Engineer: The target is an (Fe-S)-binding protein from Fastidiosibacteraceae, possibly one domain of it, and the binder is a nanobody. Which part of the target does the nanobody cover? Numbers count along each chain as shown, not by an antibody scheme.
Target sequence: MVRIKLNDQIITIDTNKLTILECLEQQGIAANFQCRDGVCGTCRCQLISGEVQYTKEPLAFIKEDEVLICIAKTPL
Starting nanobody sequence: QVQLQESGGGLVQAGGSLRLSCVASGRISSNNQFVWFRQAPGKERKFVAAILDGRTRYAESVKGRFTISRDNAKNTVHLQMNSLKPEDTAVYYCHSVDQDTYGRYWGKGTQVTVSS

Folding the sequences together gives this model.
């Protein structure tokens, strides 16, 4: 389970094998993205707590307290 | 401030090749990532290829056919497009992201049309 900051709100997420972005989309919650491939950084969010597992190596730079939600999952 | 200008688009027969260029002006560093996107009529904009600090990434639909490269001395990014298909028809946009400031910049696009 992870907590991210999105649209000035803190959201708690357990992805159950989906990416964070896919999980938000299924819930009808708007999020920013362009590439869905971890290359452009548009989907970058602040990671408040928890750990993530990336589905592929990020190409865009991310800081220690950030996450690329288009390629990030909660660990199983 | 960064400004981007694409060129090299045009009409080409299927199986042909085009080389797109994106010339960047303004404050550019090695931490500026460059991304090619494309948008076909009535479709959403889709990722094509990216380059940052010598590392590259390609969309699956273009792997083996397209090559992205950067000439740092000329602040120019190229997209070599080989074995072109009608489904490659789109406006191609150059996009840059400054990885230090997260500043984002878009070009105006260049049309690529691939006829059968």

Analyst: It covers a mostly loop-built surface. One stretch runs from target Gln34 to Thr42, another from Lys56 to Phe61, and strand residues Arg44 and Glu66 sit at the edge. The surface is mixed: greasy at Val39, Leu59 and Phe61, charged at Asp37, Arg44, Glu57 and Glu66, with exposed backbone that can accept or donate hydrogen bonds. In the starting model, CDR2 and CDR3 do most of the work, helped by Gln33 in CDR1 and framework residues Phe37 and Phe47. Structures and rankings alike are computed, not measured, so whether any of these designs really binds is unknown.

Engineer: Start with Arg55Trp in CDR2. The parent sequence's Arg55 lies against target Leu59. Does a large aromatic ring do better there?

Analyst: The variant ranks lower, so Arg55 stays. The model does not place Trp55 reliably, and the contacts alone don't explain the drop. Losing the positive charge is one plausible factor.

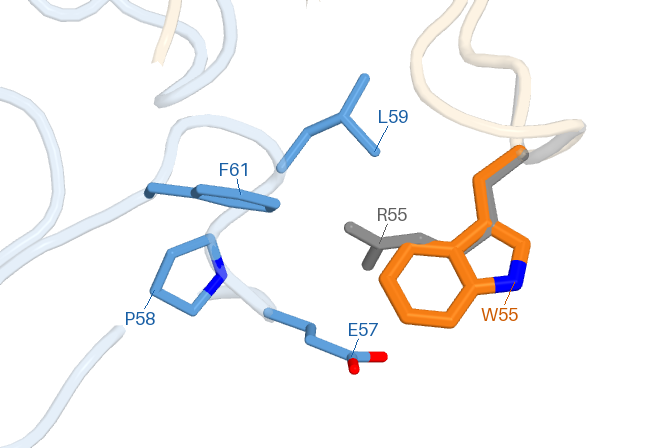
Arg55Trp near target residues Glu57, Pro58, Leu59 and Phe61, with the variant laid onto the earlier design's pose; the old side chain is gray, the new one orange and the target's residues blue. Each close-up shows one of several predicted models, with close polar atoms joined by dashes; some don't hold up in repeat predictions, and the text doesn't count them.

Engineer: Next, Leu52Trp, also in CDR2. Leu52 rests against target Leu59 and Phe61. What does the wider ring do?

Analyst: It ranks level with the parent sequence, which is kept. Trp52 holds both contacts and adds Ala60. Elsewhere, binder Gln33 hydrogen-bonds to the backbone of Leu59 and binder Tyr102 reaches Phe61. Those extra contacts bring no predicted gain, a reminder that counting contacts is not enough.

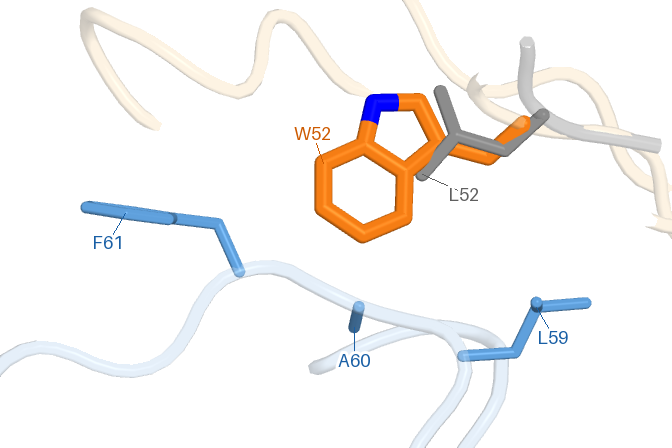
Leu52Trp beside target residues Leu59, Ala60 and Phe61.

Engineer: Now a pair, Arg57Gln + Tyr102Asp. Arg57 in CDR2 forms a salt bridge with target Asp37, hydrogen-bonds to the backbone of Asp37 and Glu57, and packs against Val39 and Leu59. Tyr102 in CDR3 packs on Arg44 and Glu66 and hydrogen-bonds to Glu66.

Analyst: The pair is predicted to bind more weakly, and the parent sequence stands. Neither new side chain has a dependable position in the model. Gln57 cannot form a salt bridge and Asp102 brings negative charge towards Glu66, so both changes may hurt, but the pair doesn't divide the blame.

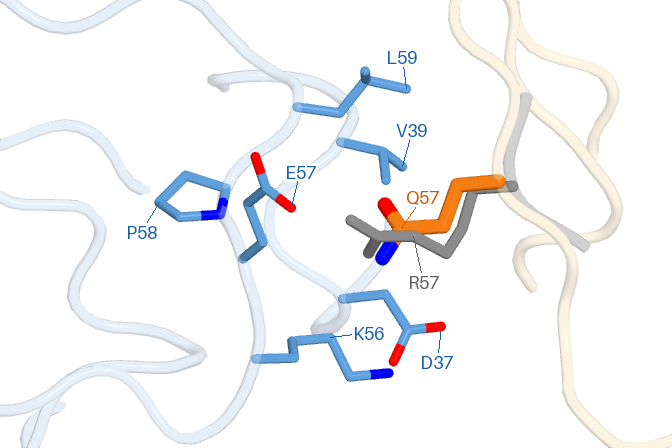
Arg57Gln with target residues Asp37, Val39, Lys56, Glu57, Pro58 and Leu59.

Engineer: Another CDR3 pair: Val97Ile + Tyr102Leu. Val97 makes only marginal contact with target Cys40, while Tyr102 has the Arg44 and Glu66 contacts just described.

Analyst: This variant also ranks lower and isn't carried forward. The new contacts can't be read with confidence. Leucine has neither the aromatic ring nor the hydroxyl of tyrosine, which probably matters beside Glu66, though the role of Val97Ile is not isolated.

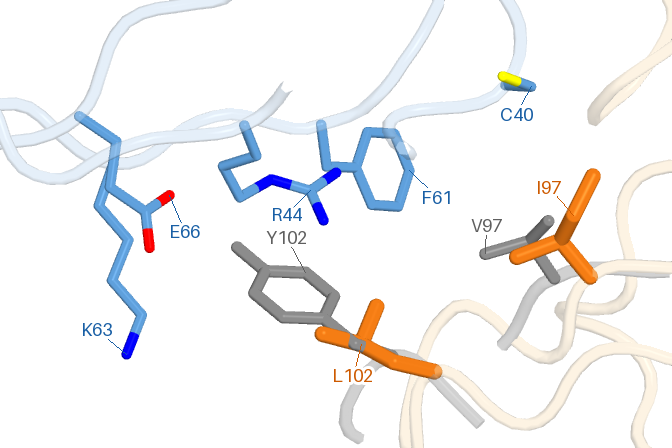
Tyr102Leu and Val97Ile with target residues Cys40, Arg44, Phe61, Lys63 and Glu66.

Engineer: What about Leu52Val + Arg57Lys? The first trims the side chain on Leu59 and Phe61; the second keeps the positive charge facing Asp37 but changes the group that carries it.

Analyst: Predicted binding is weaker, so both original residues remain. Neither replacement is placed clearly. Valine offers less greasy surface than leucine, and lysine has fewer hydrogen-bonding groups than arginine; either could contribute, and the pair can't say which.

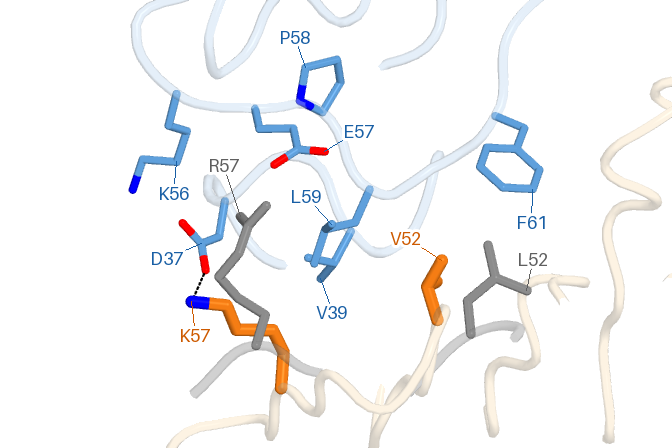
Arg57Lys and Leu52Val near target residues Asp37, Val39, Lys56, Glu57, Pro58, Leu59 and Phe61.

Engineer: Consider Arg55Val + Gln99Ile. Arg55 packs on Leu59. Gln99, in CDR3, packs on target Phe61 and hydrogen-bonds to its backbone.

Analyst: Down again in the ranking, and the parent sequence is unchanged. The model is unsure of both new side chains. Isoleucine can't replace glutamine's side-chain hydrogen bond, a likely cost, but Arg55Val may share the responsibility.

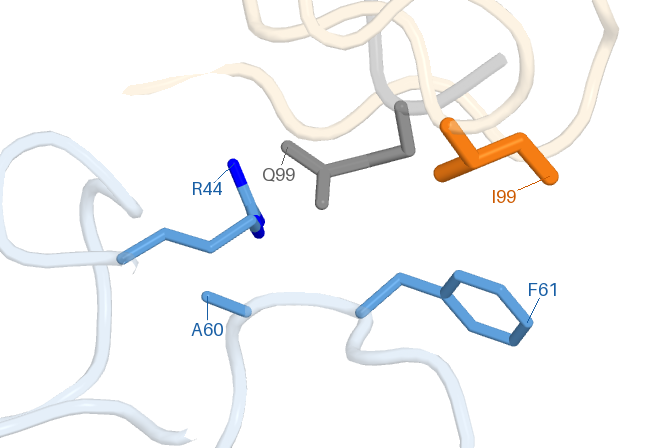
Gln99Ile beside target residues Arg44, Ala60 and Phe61.

Engineer: Back to position 52 with a subtler mutation, Leu52Met. Both side chains are hydrophobic and similar in size, and Leu52 still sits on Leu59 and Phe61.

Analyst: Even so, the variant ranks lower, and Leu52 is retained. Met52 has no trustworthy placement, and the contacts offer no explanation.

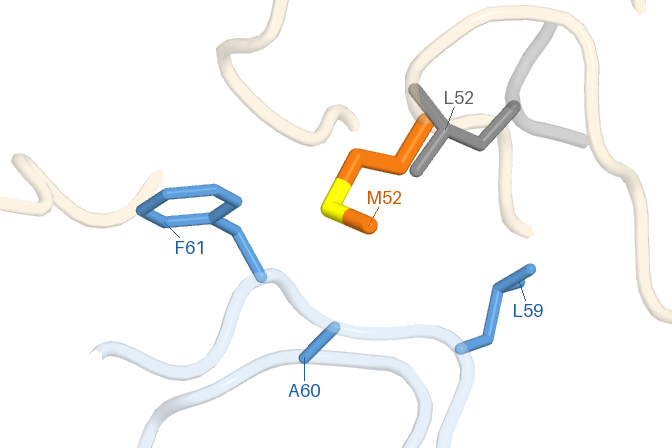
Leu52Met with target residues Leu59, Ala60 and Phe61.

Engineer: Two tryptophans together: Gln33Trp + Arg104Trp. Gln33 in CDR1 hydrogen-bonds to the backbone of Val39. Arg104 in CDR3 hydrogen-bonds to Thr42 and to the backbone of Cys40, and packs on Thr42.

Analyst: The double variant is predicted to bind more weakly and is dropped. Its new contacts are unclear. Replacing a charged, hydrogen-bonding arginine with a bulky, neutral ring is a plausible cost, but position 33 changes too, so neither mutation can be singled out.

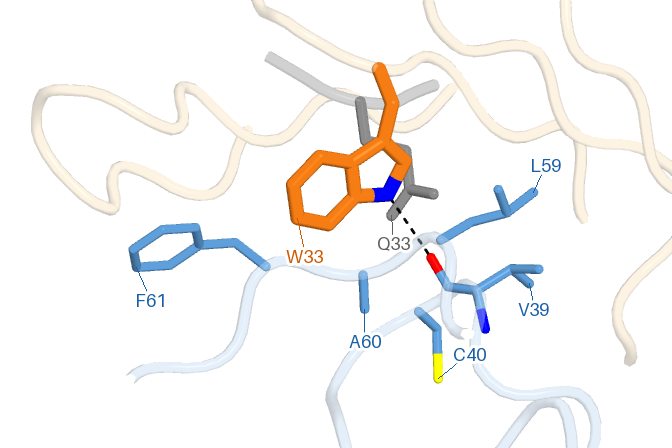
Gln33Trp near target residues Val39, Cys40, Leu59, Ala60 and Phe61.

Engineer: Asp100Tyr is next, in CDR3. Asp100 has no steady contact with the target. Does changing it matter?

Analyst: It does: the variant ranks higher and becomes the parent sequence. Yet Tyr100 shows no steady contact either, so the contacts don't account for the gain. Removing a negative charge or adding an aromatic ring could each play a part.

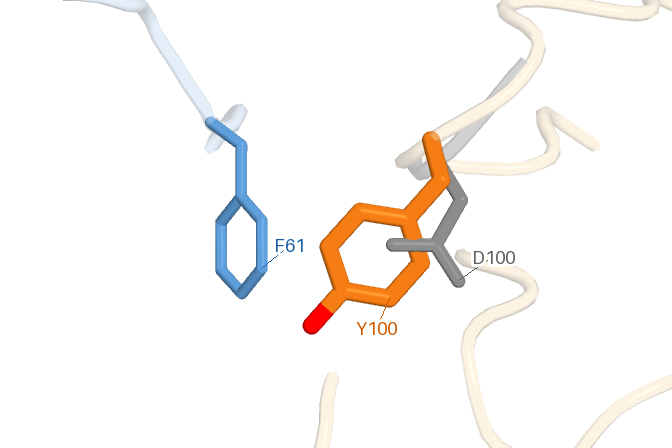
Asp100Tyr with target residue Phe61.

Engineer: With Tyr100 in place, try Gln33Ile. The polar Gln33 hydrogen-bonds to the backbone of Val39; isoleucine gives that up.

Analyst: This variant is predicted to bind more tightly, and Ile33 is carried forward. It packs on Val39 and Leu59, and its neighbor Val35 now packs on Val39 as well, while Arg57 loses its packing on Leu59. The likely reason is that a greasy side chain suits this greasy patch better than the lost hydrogen bond did.

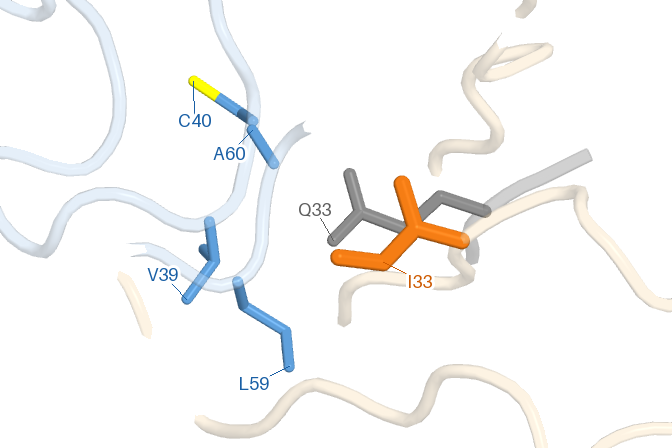
Gln33Ile beside target residues Val39, Cys40, Leu59 and Ala60.

Engineer: Does Tyr102Trp work, keeping an aromatic ring at the position that packs on Arg44 and Glu66 and hydrogen-bonds to Glu66?

Analyst: No, it falls below the parent sequence, which keeps Tyr102. Trp102 still packs on Arg44 but loses both contacts with Glu66. Gln99 gains packing on Ala60, apparently without making up the difference. The hydrogen bond to Glu66 seems worth more than a larger ring.

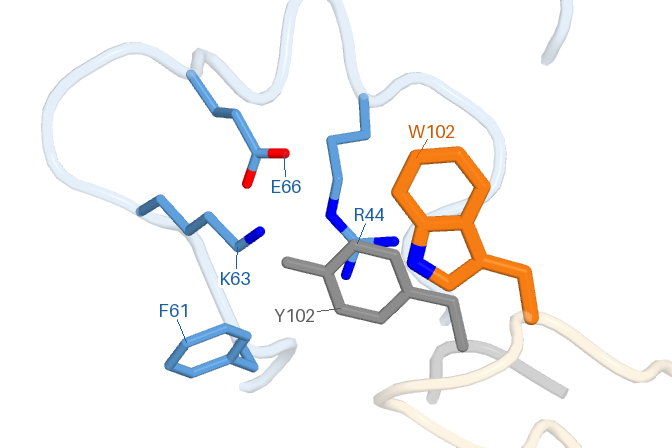
Tyr102Trp with target residues Arg44, Phe61, Lys63 and Glu66.

Engineer: Now position 57 alone, with Arg57Met. Arg57 keeps its salt bridge to Asp37, its hydrogen bonds to the backbone of Asp37 and Glu57, and its packing on Val39. It also sits close to target Lys56, a like charge.

Analyst: The variant ranks far lower, so Arg57 remains. Met57 cannot be placed with confidence. Escaping Lys56 evidently doesn't compensate; methionine has no charge to pair with Asp37, which is the probable cost.

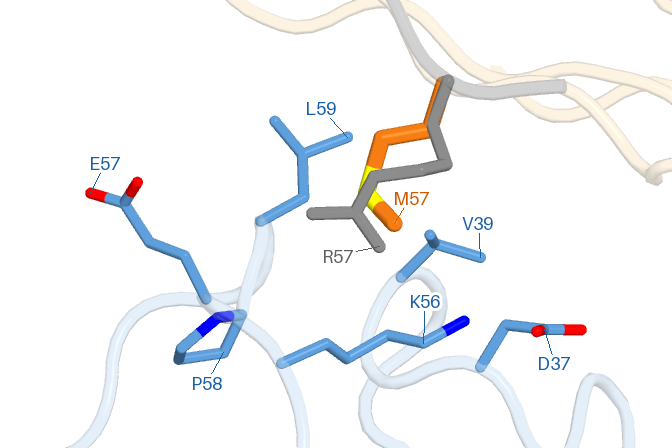
Arg57Met near target residues Asp37, Val39, Lys56, Glu57, Pro58 and Leu59.

Engineer: And Arg57Tyr? It loses the same arginine contacts but brings a ring and a hydroxyl.

Analyst: Predicted binding is again much weaker, and the parent sequence holds. The position of Tyr57 is uncertain too. A ring and a hydroxyl don't appear to substitute for a positive charge beside Asp37.

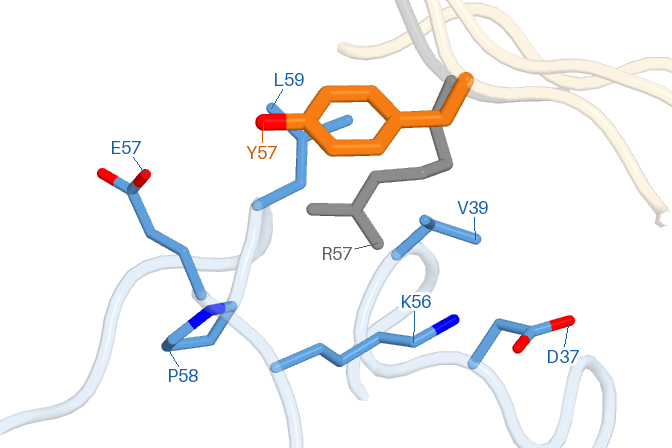
Arg57Tyr with target residues Asp37, Val39, Lys56, Glu57, Pro58 and Leu59.

Engineer: Gly54Ser + Gly103Glu changes one glycine in CDR2 and one in CDR3. Neither glycine steadily touches the target.

Analyst: The pair ranks higher, and both mutations join the parent sequence. Ser54 and Glu103 make no steady target contact, so the interface doesn't explain the improvement. Glycine is unusually flexible, and stiffer loops are one possibility, but the pair leaves each mutation's share unknown.

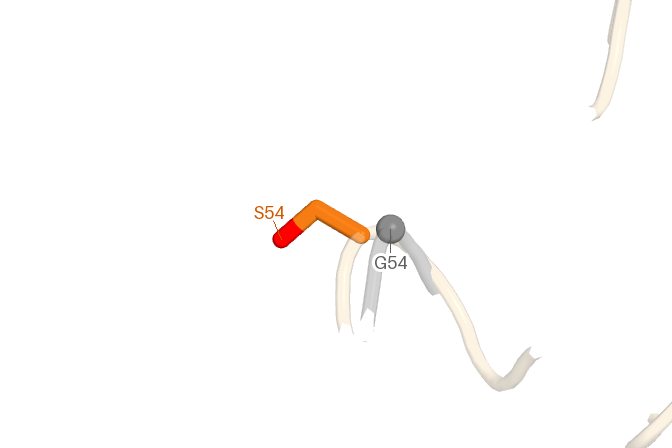
Gly54Ser, with no target residue close enough to be drawn.

Engineer: Leu52Trp returns, now joined by Asn32Tyr in CDR1. In the current model Leu52 packs on Leu59 only, and Asn32 has no steady target contact.

Analyst: Together they are predicted to bind more tightly, and both are kept. Trp52 packs on Phe61, while Tyr32 touches nothing steadily. Arg57 regains Leu59, and Gln99 adds packing on Ala60 and a hydrogen bond to the backbone of Leu59. Aromatic packing on Phe61 may help, but Leu52Trp was neutral alone in the starting sequence, so the credit stays shared.

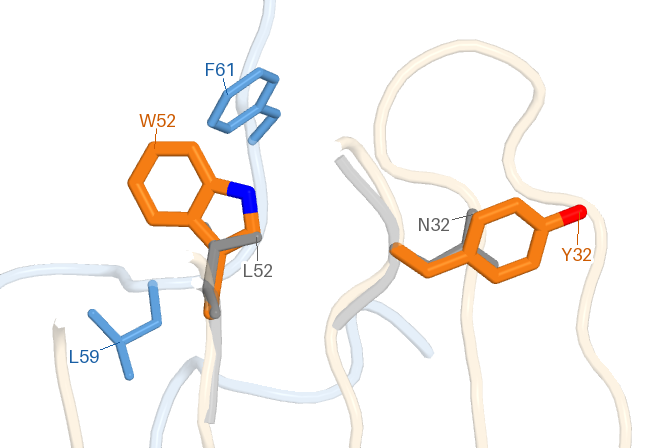
Leu52Trp and Asn32Tyr with target residues Leu59 and Phe61.

Engineer: Tyr102Asn now. Tyr102 packs on Arg44, Lys63 and Glu66 and hydrogen-bonds to Glu66. Asparagine is smaller but still polar.

Analyst: The variant ranks far lower, leaving Tyr102 in place. Asn102 has only a fleeting contact with Arg44. Arg104 does pack on Thr42, but Phe37 loses Cys40 and Arg57 loses Leu59. Asparagine is probably too small, and lacks the ring, to cover this patch.

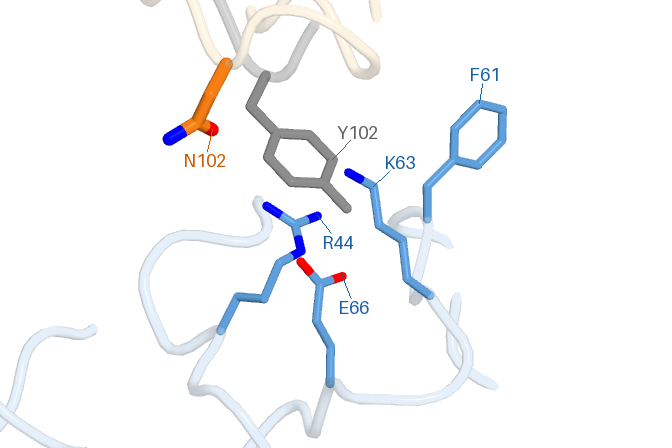
Tyr102Asn beside target residues Arg44, Phe61, Lys63 and Glu66.

Engineer: Gln99Glu barely changes the size of the side chain but adds a negative charge. Gln99 hydrogen-bonds to the backbone of Leu59 and Phe61 and packs on Ala60 and Phe61.

Analyst: Predicted binding is much weaker, and Gln99 stays. Glu99 keeps only its packing on Phe61. Trp52 shifts from Phe61 to Leu59, and Arg57 loses packing on Asp37 and Leu59. The neutral amide seems to matter for those backbone hydrogen bonds.

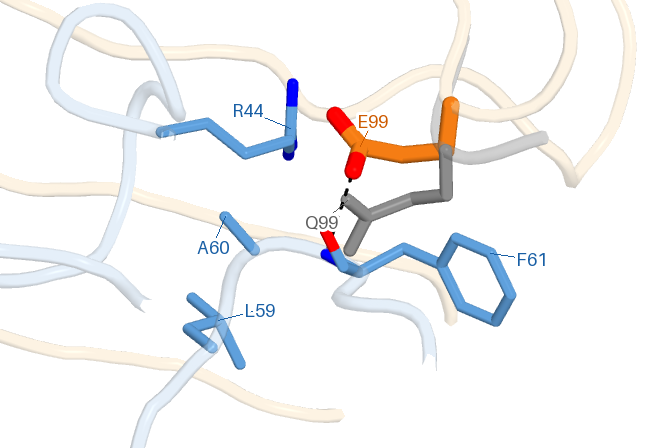
Gln99Glu with target residues Arg44, Leu59, Ala60 and Phe61.

Engineer: Last, Ile28Thr + Arg55Ser. Ile28, in CDR1, has no steady target contact. Arg55 now forms a salt bridge with target Glu57 as well as packing on Leu59.

Analyst: The pair ranks far lower and is not adopted. Neither new side chain is reliably placed. Serine is short and uncharged, so it cannot keep the salt bridge, a likely cost, although Ile28Thr is not tested separately.

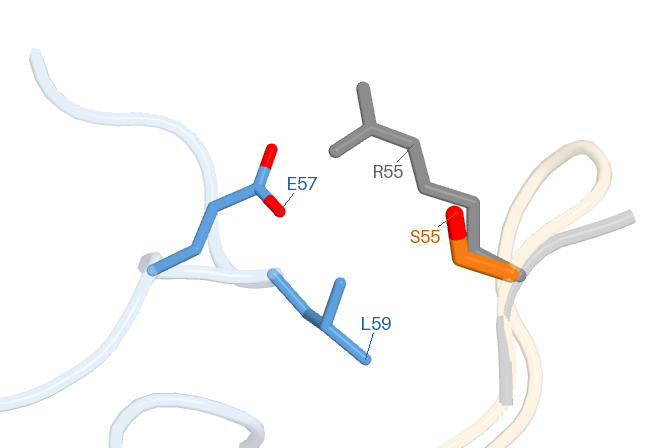
Arg55Ser near target residues Glu57 and Leu59, with the variant laid onto the earlier design's pose.

Engineer: Which sequence is the overall best, then?

Analyst: The one carrying Asn32Tyr, Gln33Ile, Leu52Trp, Gly54Ser, Asp100Tyr and Gly103Glu. It ranks far higher than the starting sequence, and its modelled interface is confident. In that model Tyr100 does pack on Phe61.
Final nanobody sequence: QVQLQESGGGLVQAGGSLRLSCVASGRISSNYIFVWFRQAPGKERKFVAAIWDSRTRYAESVKGRFTISRDNAKNTVHLQMNSLKPEDTAVYYCHSVDQYTYERYWGKGTQVTVSS

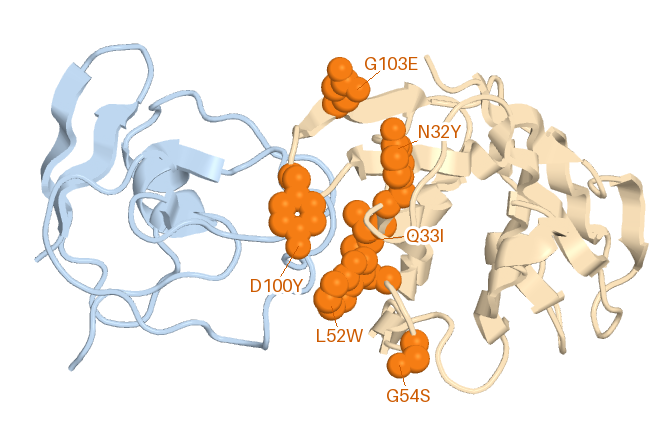
The whole final complex, with the target pale blue, the binder pale orange and the side chains that differ from the start shown as orange spheres.

Engineer: What does this target want from a binder?

Analyst: The predictions favor matching each patch with its own chemistry. Beside Asp37, position 57 wants arginine: methionine and tyrosine each rank far lower alone, and glutamine and lysine fall within pairs. Position 55 also favors arginine, near Glu57 and Leu59; tryptophan ranks lower alone, valine and serine in pairs.

At the Arg44 and Glu66 edge, position 102 favors tyrosine, which combines a ring with a hydroxyl. Tryptophan and asparagine lose ground alone, aspartate and leucine in pairs. Position 99 favors a neutral, hydrogen-bonding glutamine against the backbone of Leu59 and Phe61; avoid glutamate there, and probably isoleucine, though that was tested only in a pair.

Over Val39 and Leu59, position 33 suits isoleucine. Near Phe61, position 52 accepts tryptophan, while methionine ranks lower and valine does so in a pair. Tyrosine at 100 is favored, for reasons the contacts leave open. Arg104 looks useful for its hydrogen bonds at Cys40 and Thr42, but its only replacement came alongside another mutation. The changes at 32, 54 and 103 belong to favorable pairs, so their separate value remains unknown.